Researcher: The target is a gamma-butyrobetaine hydroxylase-like N-terminal domain-containing protein from Pseudomonadota.

Target sequence: MCPDKPYEPWPDNIIYEASDRLLVIKFNSGEEFNLPAEYLRVESPSAEVMGHNGKKNIVYGRKFVGITNIEEVGNYAVRLIFDDLHDTGIYTWERLYELGQGYSENWKRYISELDKKGLSREP

Starting nanobody, numbered sequentially: DVQLVESGGGLVQAGGSLRLSCAASGFTVGDYSTYWGRQAPGKGREWVSGIFRRRKITAYASSVKGRFTISRDNAKNTLYLQMNNLKPEDTALYYCARNNPGSPGLDYWGQGTQVTVSS

Modeller: All structures and mutation effects here are inferred from computer predictions of the interface, not measured.

Researcher: Round 1 changes the nanobody's Thr34 to Met, Arg54 to Phe and Ser103 to Arg. Which way does binding move?

Modeller: Sharply upward, in the prediction. In CDR2, Arg54 lies against target Asn75, whereas Phe54 also reaches target Trp10 and Trp93 and makes a backbone hydrogen bond to target Glu72. Neither Met34 in CDR1 nor Arg103 in CDR3 holds a lasting contact. An aromatic ring meeting tryptophans is the likeliest explanation, though this round cannot separate the mutations. All three carry forward into the reference, the best design so far.

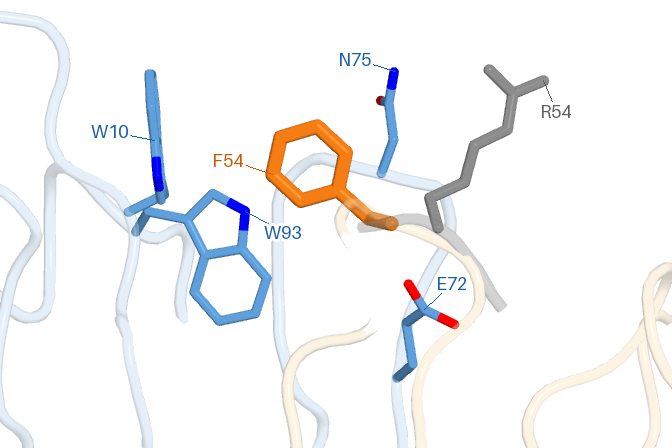
Arg54 to Phe, with the old side chain gray, the new one orange, and target Trp10, Glu72, Asn75 and Trp93 blue. Only one of the repeated predictions is pictured each time, with dashes for its possible hydrogen bonds; only those that persist from model to model count as bonds in the text.

Researcher: Would Gly102 to Asp, in CDR3, make the reference a worse binder or a better one?

Modeller: Better, as modelled. Gly102 has no stable contact, and Asp102 only grazes target Gly74. However, neighbouring binder Pro101 now rests against target Val73 and forms a backbone hydrogen bond with Gly74, while binder Ile57 leaves target Trp93. Replacing a flexible glycine may settle the loop in a useful shape. This becomes the reference.

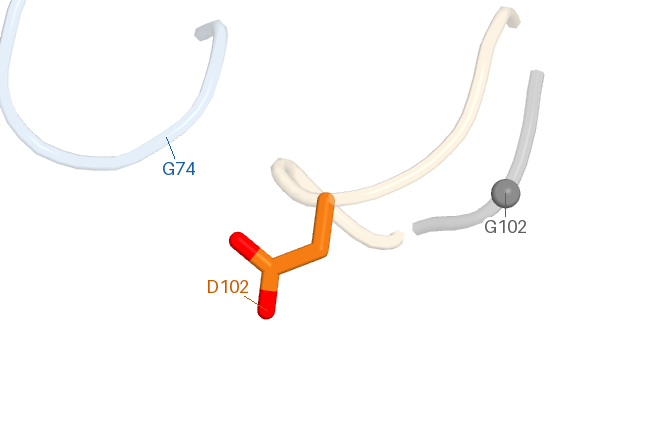
Gly102 to Asp near target Gly74, with the old binder laid onto the new pose.

Researcher: Does binding rise after Val29 to Phe, Phe54 to Arg and Asn99 to Gln?

Modeller: No, it is predicted to fall steeply, so the reference stays. The variant has no reliable placement on the target. In the reference, Val29 in CDR1 makes no steady contact, Phe54 meets the target tryptophans, and Asn99 in CDR3 hydrogen-bonds to the backbone of target Glu72. Changing either of the latter two could hurt, but their effects are mixed here.

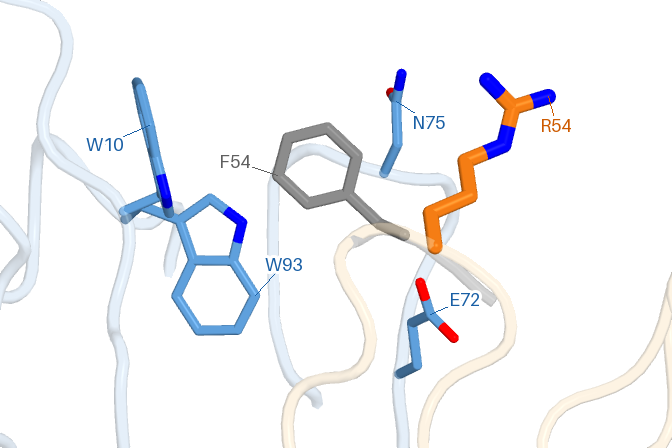
Phe54 to Arg, with target Trp10, Glu72, Asn75 and Trp93.

Researcher: In which direction does Arg53 to Ser, in CDR2, take binding?

Modeller: Predicted binding deteriorates greatly. Ser53 keeps the backbone hydrogen bond to target Glu72 and adds one from its side chain, but loses arginine's bond to target Asn75. Binder Pro101 also loses contacts along target Glu72 to Gly74. The long arginine may help hold both binder loops against this stretch, and it is retained.

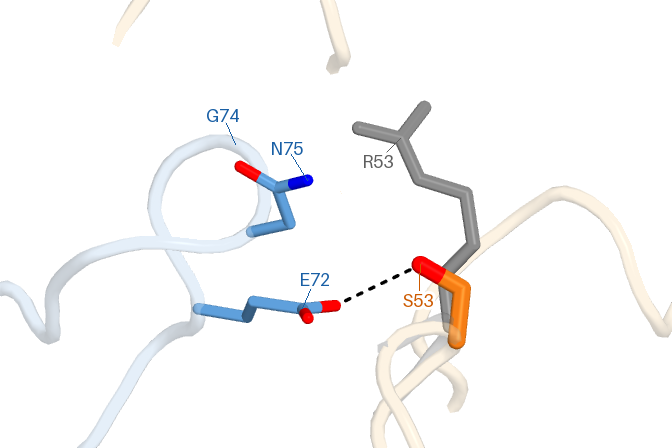
Arg53 to Ser, with target Glu72, Gly74 and Asn75.

Researcher: Round 5 is Phe54 to Arg alone. Worse or better?

Modeller: Much worse, by prediction, with no dependable bound arrangement. This isolates position 54: restoring the starting residue is enough to damage the reference. I infer that a flexible, charged chain is a poor substitute for a flat hydrophobic ring beside target Trp10 and Trp93.

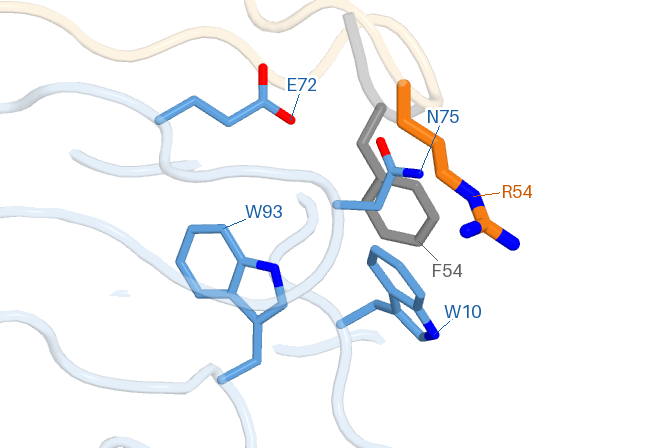
Phe54 to Arg beside target Trp10, Glu72, Asn75 and Trp93.

Researcher: Does binding increase with Ser33 to Phe, Phe54 to Arg and Leu106 to Asp?

Modeller: No, computed binding drops heavily. In CDR1, Phe33 spreads over target Ile70, Glu71 and Glu72, where serine meets only Glu72. Arg54 reaches target Trp10 and Asn75 but misses Trp93, and Asp106 in CDR3 gives up leucine's faint touch on target Glu71. Binder Arg53 gains a salt bridge to Glu72, yet binder Tyr35 and Thr58 lose hydrogen bonds to the target backbone. Arg54 is already costly alone, so the others' share is unclear. None is kept.

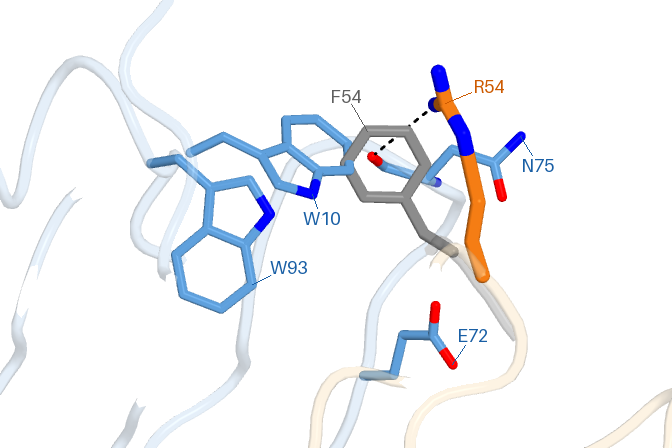
Phe54 to Arg, shown with target Trp10, Glu72, Asn75 and Trp93.

Researcher: Which way does binding go with Ser33 to Asn?

Modeller: Far downward in the prediction, which finds no convincing complex. The small Ser33 sits against target Glu72, a residue also engaged by binder Tyr35, Phe52 and Arg53. Asparagine's larger amide may not fit such a crowded spot.

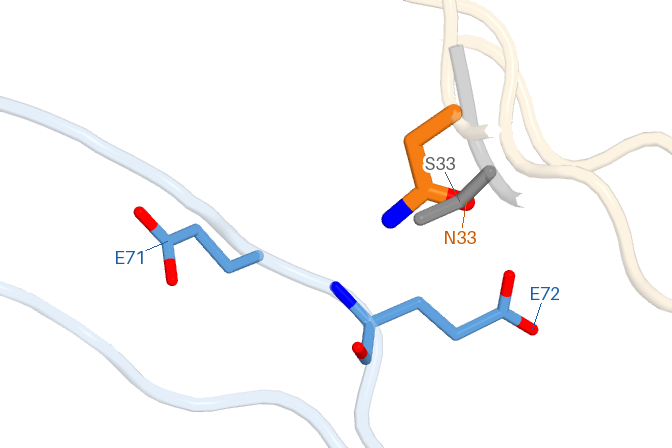
Ser33 to Asn, with target Glu71 and Glu72.

Researcher: Would Ser33 to Ala make it worse or better?

Modeller: Worse, though the predicted loss is smaller than with asparagine. Ala33 still touches target Glu72, but binder Pro101 loses its packing against target Glu72 and Val73 and its backbone bond to Gly74. Small size alone seems insufficient, and serine's hydroxyl may help organize this polar neighbourhood. Ser33 stays.

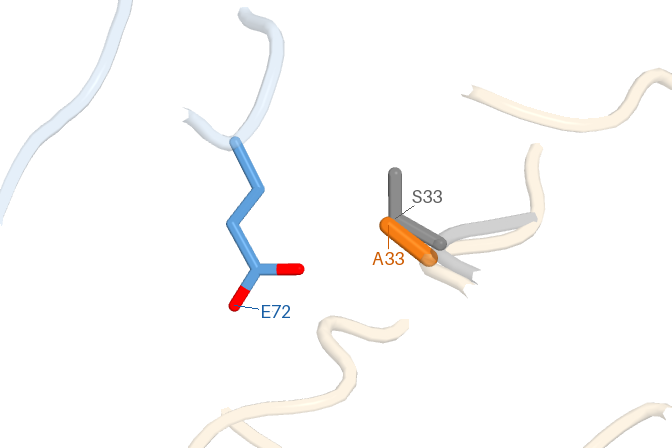
Ser33 to Ala beside target Glu72.

Researcher: Does Gly105 to Leu, in CDR3, raise binding?

Modeller: No, it is expected to fall. Gly105 brushes target Glu71 and Arg79, while leucine finds no lasting partner. Such faint contacts do not really explain the loss, though the loop may need glycine's backbone freedom here. The reference is unchanged.

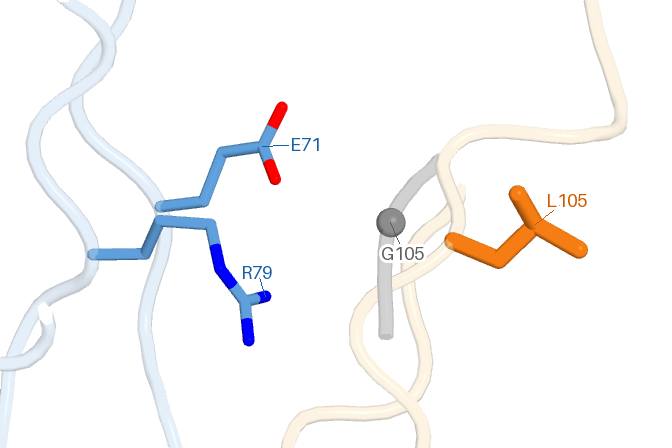
Gly105 to Leu, with target Glu71 and Arg79.

Researcher: Round 10 combines Ser33 to Lys, Thr58 to Asn and Ala59 to Ser. What is the direction?

Modeller: Strongly downward, as computed, and the binder cannot be placed with confidence. In the reference, Thr58 in CDR2 pairs its backbone with that of Ile14 on a target strand, and Ala59 nestles against the same residue. With Ser33 beside target Glu72, the mutations could disturb two separate patches, so none takes the blame individually.

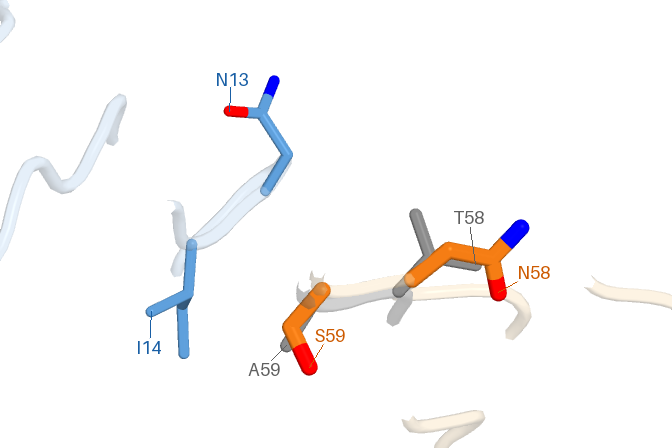
Thr58 to Asn and Ala59 to Ser near target Asn13 and Ile14, with the variant laid onto the reference pose.

Researcher: Would Ser33 to Ala, Asn99 to Gln and Asp102 to Glu together help or hurt?

Modeller: They hurt predicted binding badly. Ala33 stays against target Glu72, but Gln99 only skims Glu71 and Glu72, lacking asparagine's hydrogen bond to the target backbone. Glu102 loses the light contact with target Gly74, and binder Pro101 loses contacts as it does with Ala33 alone. Both CDR3 mutations preserve the chemical group while adding a carbon, which suggests that reach matters, although neither is isolated.

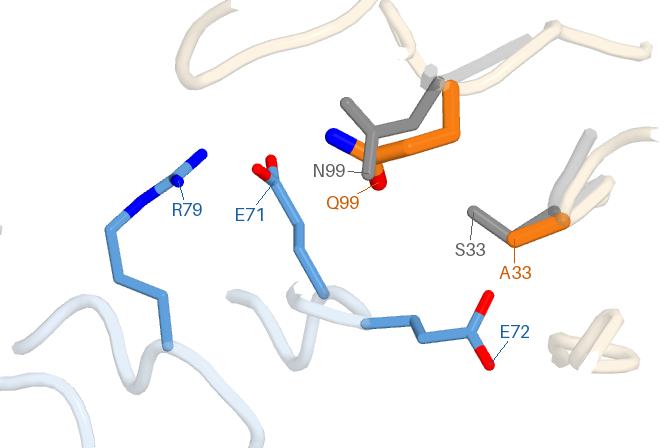
Asn99 to Gln and Ser33 to Ala, with target Glu71, Glu72 and Arg79.

Researcher: Does binding rise with Phe54 to Asp, Ile57 to Leu and Arg103 to Lys?

Modeller: No, modelled binding falls a long way. Asp54 holds none of the ring's contacts. Leu57 in CDR2 keeps isoleucine's contact with target Pro11 and adds Ile14 and Trp93, while Lys103, like arginine, just grazes target Arg79. Binder Arg53 and Thr58 lose their bonds to target Asn75 and Ile14, respectively. A short carboxylate probably suits the tryptophan patch poorly, and the extra leucine contacts do not rescue the combination.

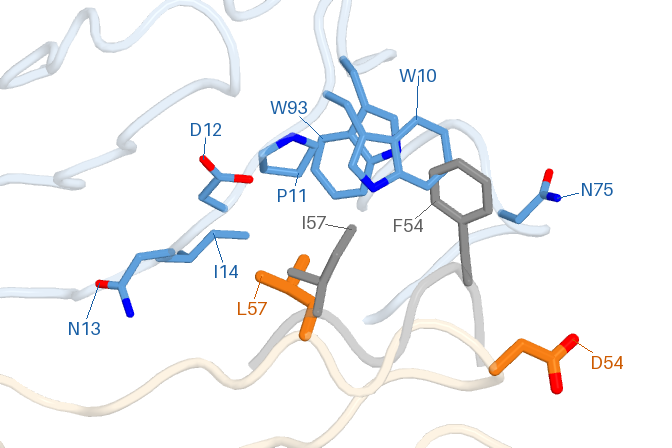
Ile57 to Leu and Phe54 to Asp, with target Trp10 through Ile14, Asn75 and Trp93.

Researcher: Where does Phe54 to Gly send binding?

Modeller: Steeply down, according to the prediction. Gly54 makes no persistent contact, even the backbone bond to target Glu72, and binder Arg53 loses its bond to target Asn75. Since glycine introduces no charge or bulk, this suggests that the ring itself contributes, both by packing and by positioning its loop.

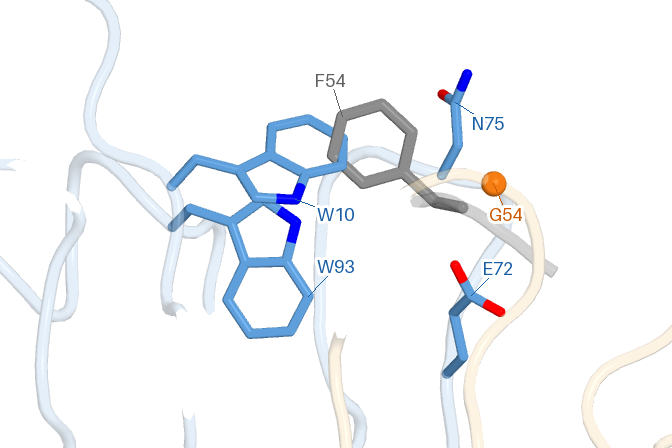
Phe54 to Gly, with target Trp10, Glu72, Asn75 and Trp93.

Researcher: Would Phe52 to Tyr, in CDR2, be worse or better than the reference?

Modeller: Far worse in the prediction, with no trustworthy bound structure. Phe52 lies among target Ile14, Glu72, Val78 and Trp93, a largely hydrophobic setting. Tyrosine adds only a hydroxyl, but there may be neither room nor a well-placed hydrogen-bond partner for it.

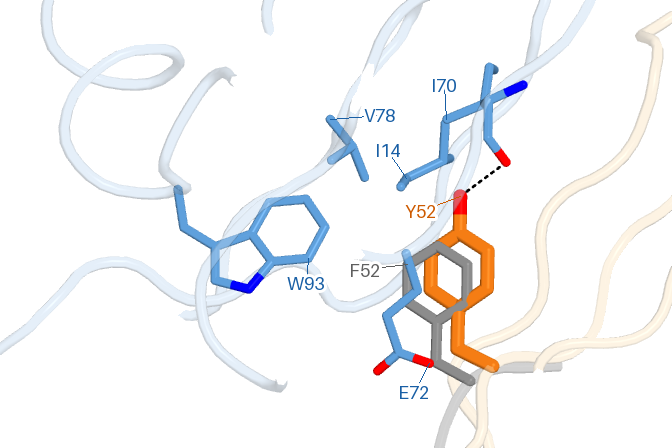
Phe52 to Tyr, with target Ile14, Ile70, Glu72, Val78 and Trp93.

Researcher: Does binding go up after Phe54 to Val, Asp102 to Glu and Gly105 to Leu?

Modeller: No, a large fall is predicted. Val54 touches target Asn75 but neither tryptophan, and Glu102 and Leu105 lose their predecessors' glancing contacts. Binder Arg53 trades its bond to Asn75 for one to the backbone of target Gly74. Valine is hydrophobic but perhaps too short. Leu105 is also unfavorable alone, so the loss may be shared.

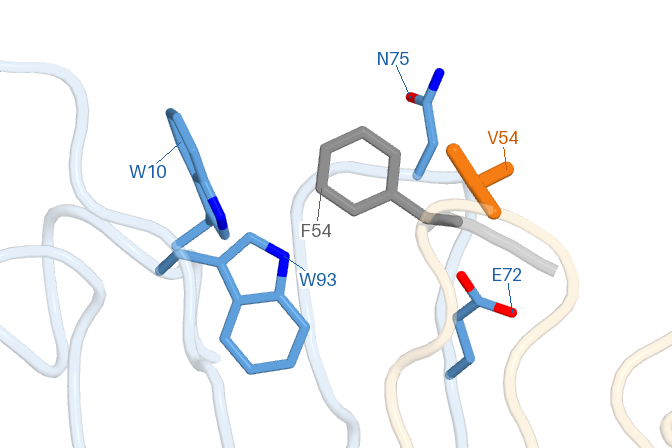
Phe54 to Val, with target Trp10, Glu72, Asn75 and Trp93.

Researcher: How does binding shift with Phe52 to Arg?

Modeller: It deteriorates severely, as modelled, and no reliable complex emerges. Nearby target Glu72 might look like a partner for arginine, but the ring's other target neighbours are Ile14, Val78 and Trp93. Together with the tyrosine result, this points to a site that prefers a snug, nonpolar side chain.

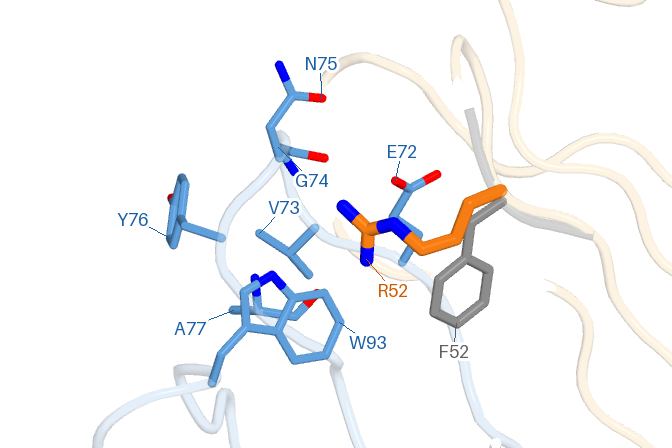
Phe52 to Arg near target Glu72 through Ala77 and Trp93, with the variant laid onto the reference pose.

Researcher: Would Thr58 to Ala make binding worse or better?

Modeller: Much worse, the prediction says. Thr58's backbone hydrogen bond with target Ile14 dwindles to a slight touch. Further off, binder Phe54 loses target Trp10 and binder Arg53 loses its bond to target Asn75. Alanine has the same backbone atoms, so threonine may matter because its branched side chain favors the extended shape needed for strand pairing.

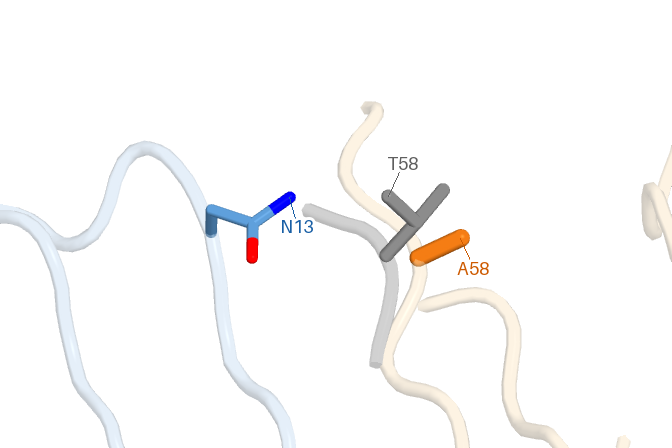
Thr58 to Ala beside target Asn13.

Researcher: Which design comes out best overall?

Modeller: The reference from round 2, which is predicted to bind far better than the start. It carries Thr34 to Met, Arg54 to Phe, Gly102 to Asp and Ser103 to Arg.

Its sequence: DVQLVESGGGLVQAGGSLRLSCAASGFTVGDYSMYWGRQAPGKGREWVSGIFRFRKITAYASSVKGRFTISRDNAKNTLYLQMNNLKPEDTALYYCARNNPDRPGLDYWGQGTQVTVSS

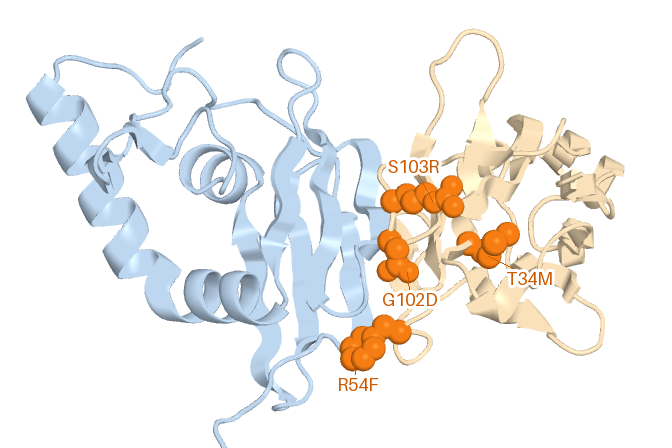
The whole final complex, with the target pale blue, the binder pale orange and side chains that differ from the start as orange spheres.

Researcher: What does this target want from a binder?

Modeller: The predictions favor two phenylalanines in CDR2: Phe52 against target Ile14, Val78 and Trp93, and Phe54 against target Trp10, Asn75 and Trp93. Between them, binder Arg53 supplies a long hydrogen-bond donor for Asn75. Binder Thr58, Tyr60 and Ser62 pair backbones with the target strand at Ile14 and Tyr16, while binder Tyr35 and Trp47 cover target Asn69 to Glu72, though of these five only Thr58 is probed by mutation.

Around target Glu72, the predictions favor a small hydroxyl at binder position 33 and, less certainly, asparagine at 99. In CDR3 they prefer Asp102, apparently to seat Pro101 against target Val73 and Gly74, and glycine over leucine at 105.

They argue against charged or small residues at binder position 54, added polarity at 52, bulk at 33, and shortening 53 or 58. Even a conservative mutation can be costly in these predictions, sometimes through contacts lost in another loop.